# Designing a minibinder against 7,8-dihydroneopterin aldolase

Target sequence: MEYRIVLSRMEFRALHGCYELERKVGNRFTVDLELTAELGDAAVQDDVRKTVNYLTVYEVVRMQMRITQHTIERVAMNIIEAIYAAFAQVRHVKCTVSKLAPPLGGKLEKVSVVLEK

Starting binder, 93 residues: GWKVLQVLKLEEGYILAVVIEQDENGFIEIIVSAYLADEYTAEEVAEKTEEEFDGVDFIGIAEVDDEEEPFQEIIDFLEERGYDTTLLKKILQ

Here is the predicted structure of the unmutated complex.
């Protein structure tokens, strides 16, 4: 039996970016995450990996957002990798990382990367 | 089916809006939104979320730390109203 966890508009302040000033001052980010998971059977319950619940998923994302990277592409990939490493029951992940008001000039509201695995 | 909202205040300056729904077919969806606590109060988050989700029953606002999890409050709320919580317990356990 499958169920879905949707983390919608998780806001963070973090230092991701290629420019030195960005890494010192920081930017606002959002993470949107959609997980499809299965309820485990007895064999899965012997696995030492964490139970997939919304607080543990949020904690994994938060920890990845604290590890500064140069690109939001790397951030999104790291989040997906961390989710699969932490939770044996996860079958599909869609992760969107957005940098709000990026320092690119013009009237750009946000830049987003969407990865799905 | 049922739909409930719990708002959680986290120690690290975040507020979570947690909406859990079980539809008429028994499918469970959990929708979590995170807000910065220096920009929103928990009450504002609850109001915004109630406007976004039709027919949601608001459980309350709770504080969460490493020593306590709010899952039992959700279960109790649903069971007091006669809902079957078997699947949700398996998910949250």
């Amino acid at each position: 039996m499958e169920y879905r966890i949707v983390l919608s508009r998780m806001e963070f302040r973090a230092l991701h970016g290629c420019y030195e000033l960005e890494r010192k001052v920081g930017n606002r980010f959002t993470v949107d995450l959609e997980l499809t998971a299965e309820l485990g059977d007895a064999a899965v319950q012997d696995d030492v990996r964490k139970t997939v619940n919304y607080l543990t998923v949020y904690e994994v994302v938060r920890m990845q957002m604290r590890i500064t990277q140069h690109t939001i592409e790397r951030v999104a990939m790291n989040i997906i990798e961390a989710i699969y490493a932490a939770f044996a029951q996860v079958r599909h992940v869609k992760c969107t990382v957005s940098k709000l008001a990026p320092p690119l000039g013009g009237k750009l509201e946000k830049v987003s990367v969407v990865l799905e695995k | 089916g049922w739909k409930v909202l719990q708002v959680l205040k986290l120690e690290e300056g975040y507020i979570l809006a947690v909406v859990i729904e079980q539809d008429e077919n028994g499918f469970i969806e959990i929708i979590v939104s995170a807000y910065l606590a220096d920009e929103y109060t928990a009450e504002e988050v609850a109001e915004k979320t109630e406007e976004e989700f039709d027919g949601v029953d608001f459980i309350g606002i709770a504080e969460v730390d490493d020593e306590e999890e709010p899952f039992q409050e959700i279960i109790d709320f649903l069971e007091e109203r006669g809902y079957d919580t078997t699947l949700l317990k398996k998910i949250l356990q």

The site combines a target strand running from about Tyr3 to Arg13 with a helix bearing Tyr54, Leu55, Tyr58 and Arg62. The binder's third strand pairs with the target strand through backbone hydrogen bonds, and its other strands, loops and helices supply surrounding contacts.

All structures and effects described here are computed, not measured. Each variant introduces mutations into the template, the best binder so far, and is compared with it.

## Variant 1

Binder Leu5 has no steady target contact, while Tyr14 rests against target Phe12. Both lie in strands. What follows from p.Leu5Gly with p.Tyr14Glu?

Result: A large predicted loss, with no reliable binding pose. Glycine may destabilize its strand and glutamate gives up aromatic packing, but their effects cannot be separated.

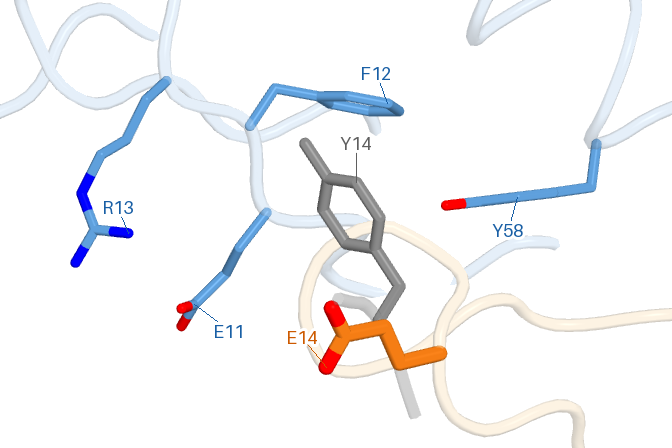
Binder p.Tyr14Glu, overlaid on the template's pose near target Glu11, Phe12, Arg13 and Tyr58, with the old side chain gray, the new orange and the target blue. Dashes in these pictures mark polar contacts in a single prediction; the text counts only contacts that most of the models share.

## Variant 2

Ile30, in the binder's pairing strand, packs against target Tyr54 and forms backbone hydrogen bonds with Arg4 and Val6. How does p.Ile30Phe fare?

Result: Predicted binding is improved, and this becomes the template. Phe30 keeps those contacts and also reaches target Tyr3 and Ile5. Its ring probably fills the nonpolar space between the target's strand and helix more fully.

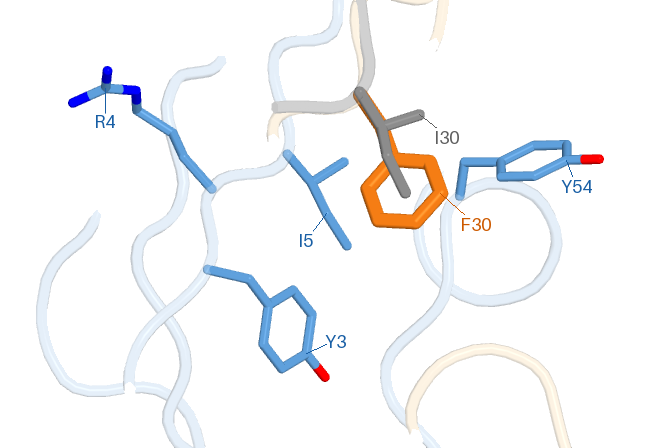
Binder p.Ile30Phe with target Tyr3, Arg4, Ile5 and Tyr54.

## Variant 3

Further along that strand, binder Ser33 hydrogen-bonds to the backbone of target Ser8. What does p.Ser33His do?

Result: It is predicted to be severely damaging, and the complex can no longer be modelled confidently. A bulky ring is probably unable to replace a small hydroxyl so close to the target backbone.

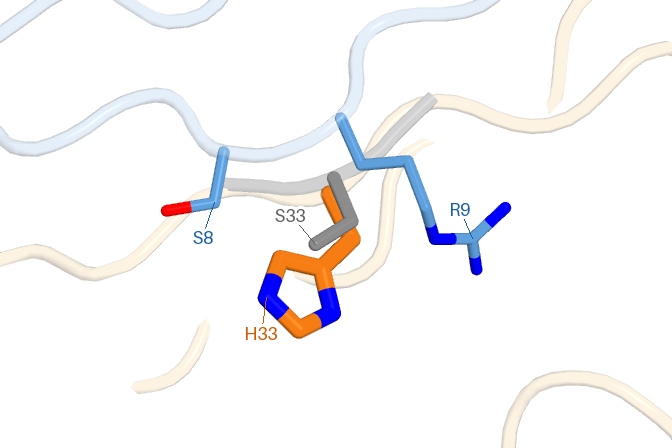
Binder p.Ser33His with target Ser8 and Arg9.

## Variant 4

Binder Phe30 sits among target Tyr3, Ile5 and Tyr54. What is the effect of p.Phe30Lys?

Result: Affinity is expected to fall sharply, and no convincing pose emerges. Lysine removes the ring and would put a positive charge in a nonpolar spot near target Arg4, both plausible costs.

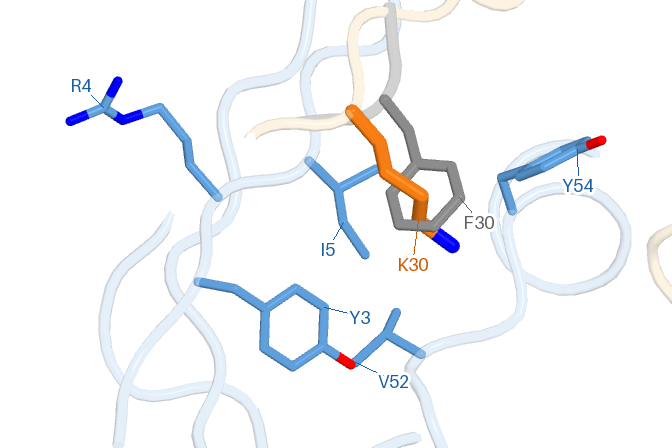
Binder p.Phe30Lys with target Tyr3, Arg4, Ile5, Val52 and Tyr54.

## Variant 5

Binder Val32 pairs with the backbone of target Val6 and Ser8 and packs against Leu7 and Tyr54. Leu87, in the binder's third helix, meets target Met1 and Leu39. What happens with p.Val32Trp and p.Leu87Tyr?

Result: The pair is expected to hurt badly, leaving the binder's placement uncertain. Tryptophan may force the paired strands apart, although the tyrosine could also contribute.

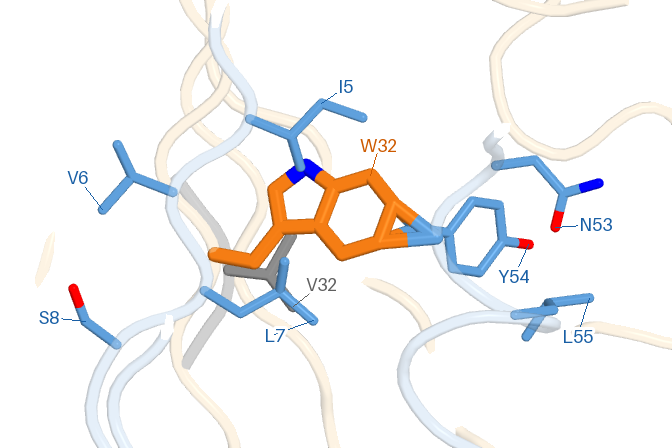
Binder p.Val32Trp with target Ile5 to Ser8 and Asn53 to Leu55.

## Variant 6

Ile20, in the binder's second strand, grazes target Tyr54, and the binder's loop residue Glu69 grazes target Leu55. How do p.Ile20Glu and p.Glu69Leu affect the design?

Result: Predicted binding is greatly reduced, with no dependable pose. Such faint contacts do not explain this. A charge at position 20 might disturb the binder's own fold, but neither mutation is tested alone.

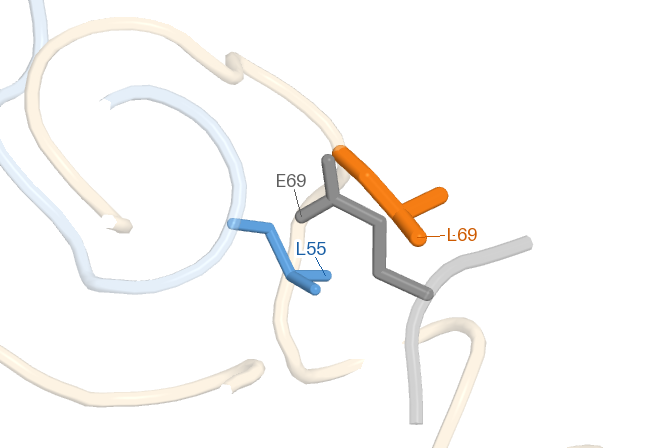
Binder p.Glu69Leu, overlaid on the template's pose beside target Leu55.

## Variant 7

The ring of binder Phe30 contacts target Tyr3, Ile5 and Tyr54. What comes of p.Phe30Leu?

Result: A predicted loss. Leu30 still packs against Tyr54 but loses Tyr3, Ile5 and the backbone bond to target Arg4. Elsewhere, binder Leu8 and Leu36 gain contacts and Pro70 loses one. Hydrophobicity alone seems insufficient without the ring's reach.

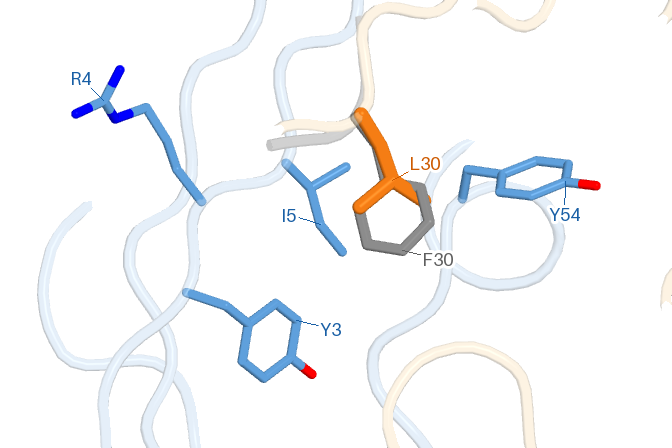
Binder p.Phe30Leu with target Tyr3, Arg4, Ile5 and Tyr54.

## Variant 8

Besides its ring packing, binder Phe30 makes backbone bonds to target Arg4 and Val6. How does p.Phe30Glu compare?

Result: It is expected to reduce affinity. Glu30 retains both bonds and touches target Ile5 and Tyr54, but misses Tyr3, as isoleucine and leucine do. The pose survives, unlike with lysine, perhaps because a negative charge is easier to accommodate near Arg4.

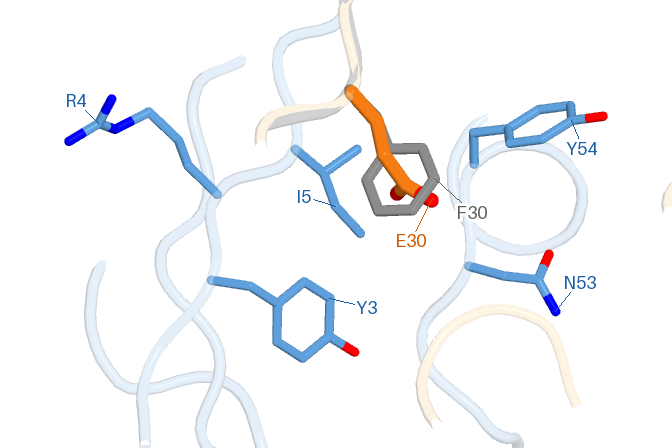
Binder p.Phe30Glu with target Tyr3, Arg4, Ile5, Asn53 and Tyr54.

## Variant 9

Glu12, in a binder loop, forms a salt bridge with target Arg62 but lies near the like charge of target Glu59. What is the net effect of p.Glu12Met?

Result: Predicted binding is reduced. Met12 only brushes target Arg62 and Arg66, suggesting that the salt bridge is worth more than relief from the repulsion.

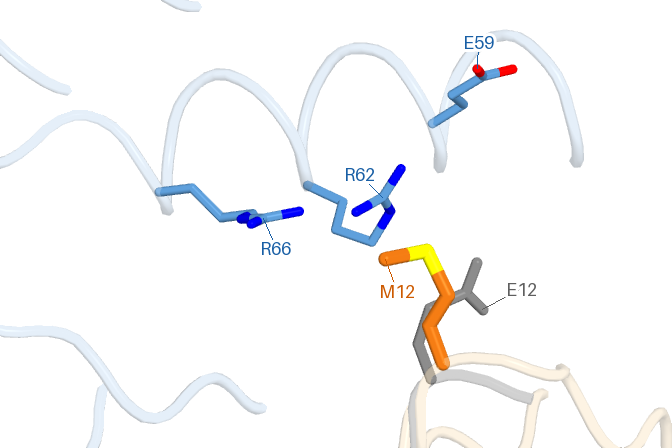
Binder p.Glu12Met with target Glu59, Arg62 and Arg66.

## Variant 10

Binder Phe27, in the pairing strand, lies against target Glu2, Tyr3 and Arg4. Ile91, in the binder's third helix, touches target Tyr3 and Leu39. What do p.Phe27Tyr and p.Ile91Tyr do together?

Result: They are predicted to be damaging. Tyr91 keeps both partners, but Tyr27 retains only a faint contact with Arg4, and binder Ile28 and Glu29 lose their backbone bond and packing, respectively, with that arginine. Although binder Ala34 gains a backbone bond to target Arg9, the strand pairing appears to fray at the Arg4 end. Either mutation could be responsible.

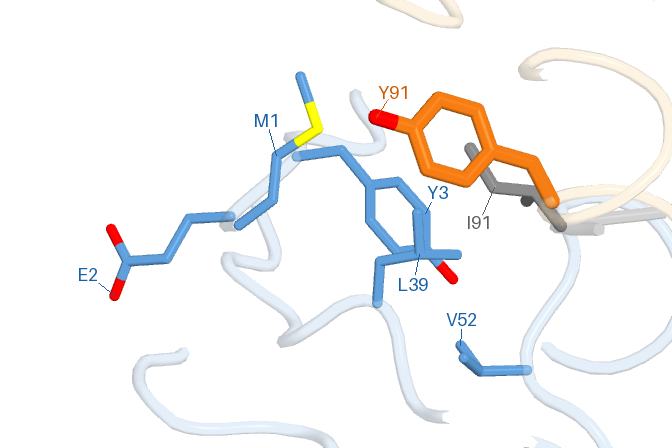
Binder p.Ile91Tyr with target Met1, Glu2, Tyr3, Leu39 and Val52.

## Variant 11

Binder Glu12 pairs with target Arg62 while sitting close to target Glu59. What does p.Glu12Asp bring?

Result: A large predicted gain, making this the template. Asp12 keeps the salt bridge, adds a hydrogen bond to target Tyr58 and no longer crowds Glu59. Binder Tyr14 also gains a hydrogen bond to the backbone of target Glu11. The shorter side chain apparently positions the same charge better.

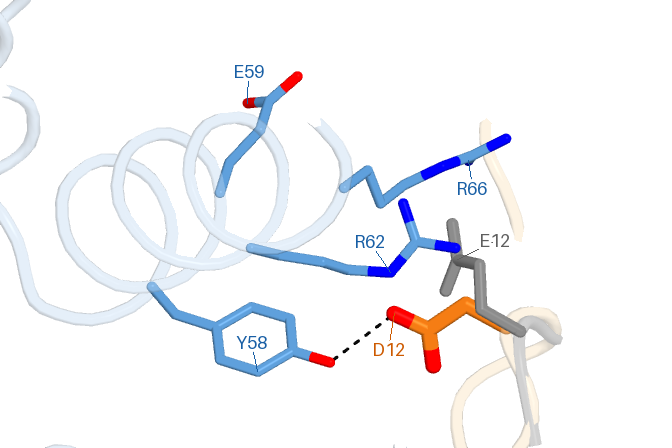
Binder p.Glu12Asp with target Tyr58, Glu59, Arg62 and Arg66.

## Variant 12

Leu10, in the binder's first strand, packs against target Tyr58. Binder Glu29 touches target Val6 and forms a salt bridge with Arg4. How do p.Leu10Ala and p.Glu29Thr fare?

Result: The pair is expected to enhance affinity and is carried forward. Ala10 scarcely reaches Tyr58, Thr29 packs against Arg4 without a salt bridge, and binder Ile31 now meets Val6. The contacts do not readily explain the gain, though threonine's preference for strands may steady the pairing.

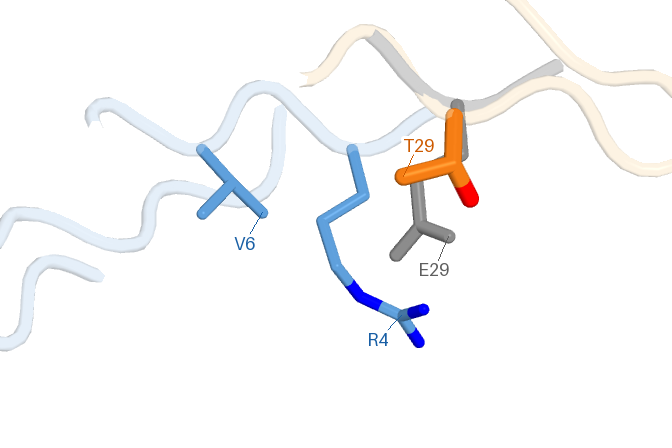
Binder p.Glu29Thr with target Arg4 and Val6.

## Variant 13

Phe71, in the binder's second helix, covers target Tyr54 and Leu55, while Lys90, in its third, rests on target Leu39. What follows from p.Phe71Leu with p.Lys90Ile?

Result: Predicted binding drops steeply. Ile90 still meets Leu39, but Leu71 loses Leu55, and binder Val32 loses target Leu7. New contacts from binder Thr29 and Ile91 evidently do not compensate. Thinner packing around the target helix is a plausible cause, though position 71 is not isolated.

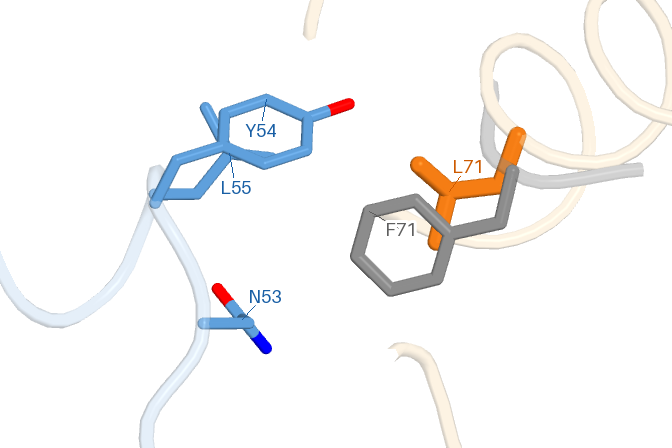
Binder p.Phe71Leu with target Asn53, Tyr54 and Leu55.

## Variant 14

Tyr40, in a binder loop, makes only glancing contact with target Glu11. What does p.Tyr40Lys do?

Result: It is predicted to be highly damaging, and no trustworthy pose is found. The old contact offers little explanation. The tyrosine may support the loop whose Asp38 and Glu39 form salt bridges with target Arg13.

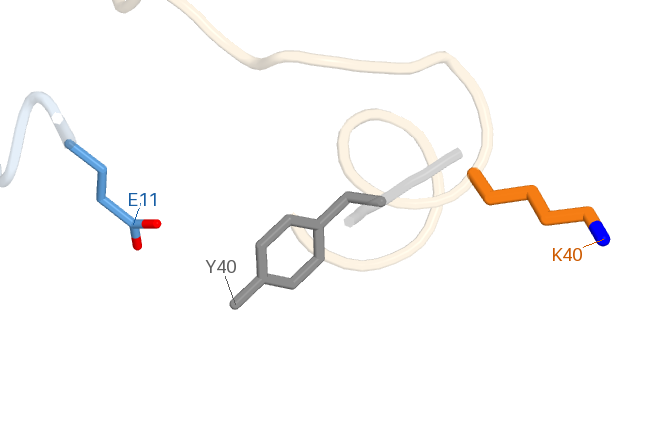
Binder p.Tyr40Lys, overlaid on the template's pose beside target Glu11.

## Variant 15

Binder Ile20 lightly touches target Tyr54, and Ile31, in the pairing strand, packs against target Val6. What is the effect of p.Ile20Val with p.Ile31Thr?

Result: Predicted binding is essentially unchanged, so the template stays. Val20 has no steady target contact, and Thr31 still meets Val6. Both are beta-branched like isoleucine, which probably preserves the strands.

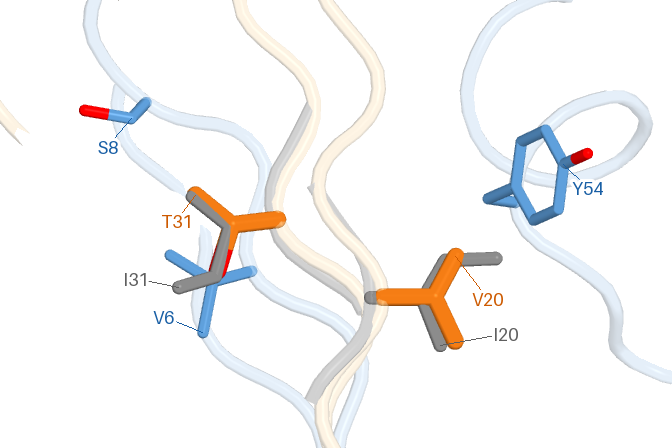
Binder p.Ile31Thr and p.Ile20Val with target Val6, Ser8 and Tyr54.

## Variant 16

Binder Ala10 is just within reach of target Tyr58. How does the reversion p.Ala10Leu compare?

Result: It is predicted to be tolerated, without a clear gain, and is not kept. Leu10 packs against Tyr58 again, but this contact seems to add little. The gain in variant 12 therefore probably comes from Thr29.

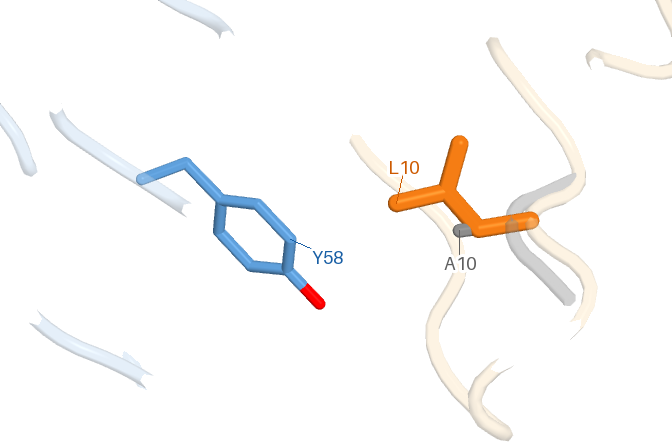
Binder p.Ala10Leu with target Tyr58.

## Variant 17

With binder Ala10 skimming target Tyr58 and Ile31 resting on target Val6, what do p.Ala10Leu and p.Ile31Thr do together?

Result: They are expected neither to help nor to hurt, and the template stands. Leu10 packs against Tyr58 and Thr31 against Val6, consistent with both positions allowing some latitude.

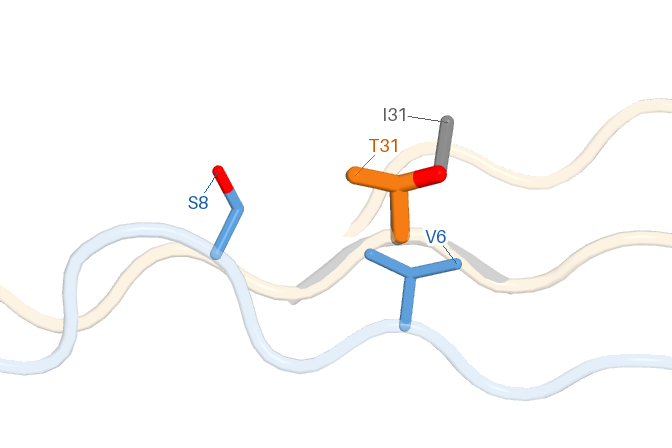
Binder p.Ile31Thr with target Val6 and Ser8.

## The best design

Variant 12 is the best overall, carrying p.Leu10Ala, p.Glu12Asp, p.Glu29Thr and p.Ile30Phe. Its interface is modelled confidently, with a large predicted gain over the start.

Final sequence: GWKVLQVLKAEDGYILAVVIEQDENGFITFIVSAYLADEYTAEEVAEKTEEEFDGVDFIGIAEVDDEEEPFQEIIDFLEERGYDTTLLKKILQ

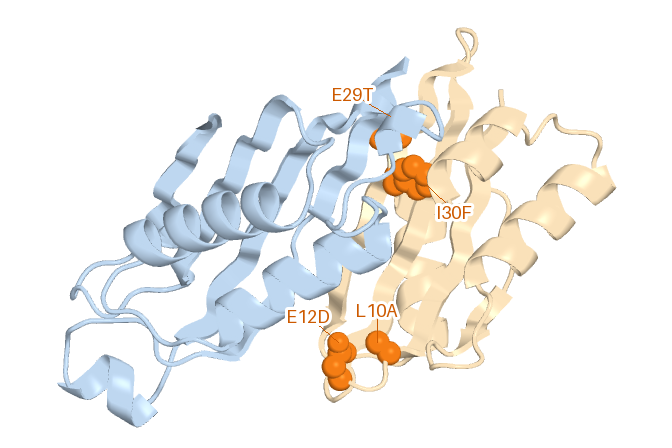
The final complex, with the target pale blue, the binder pale orange and the side chains that differ from the start as orange spheres.

## What this target wants

The predictions favor a binder strand paired with the target backbone from Arg4 to Glu11. On that strand, position 30 does best with an aromatic ring spanning target Tyr3, Ile5 and Tyr54. Position 33 suits a small hydrogen-bonding serine, and threonine appears preferable to glutamate at 29. Beside the target helix, position 12 does best with a short acid that engages Tyr58 and Arg62 while avoiding Glu59.

The predictions also favor retaining binder Tyr40 and, on the weaker evidence of paired mutations, Tyr14, Phe27, a compact Val32 and Phe71. Positions 10 and 31 accept the modest changes tried, as does 20 with valine. The changes to avoid are charged or smaller side chains at 30, bulk at 33 and probably 32, and loss of the acid at 12. Even a residue with little target contact, such as Tyr40, can be costly to replace in these models.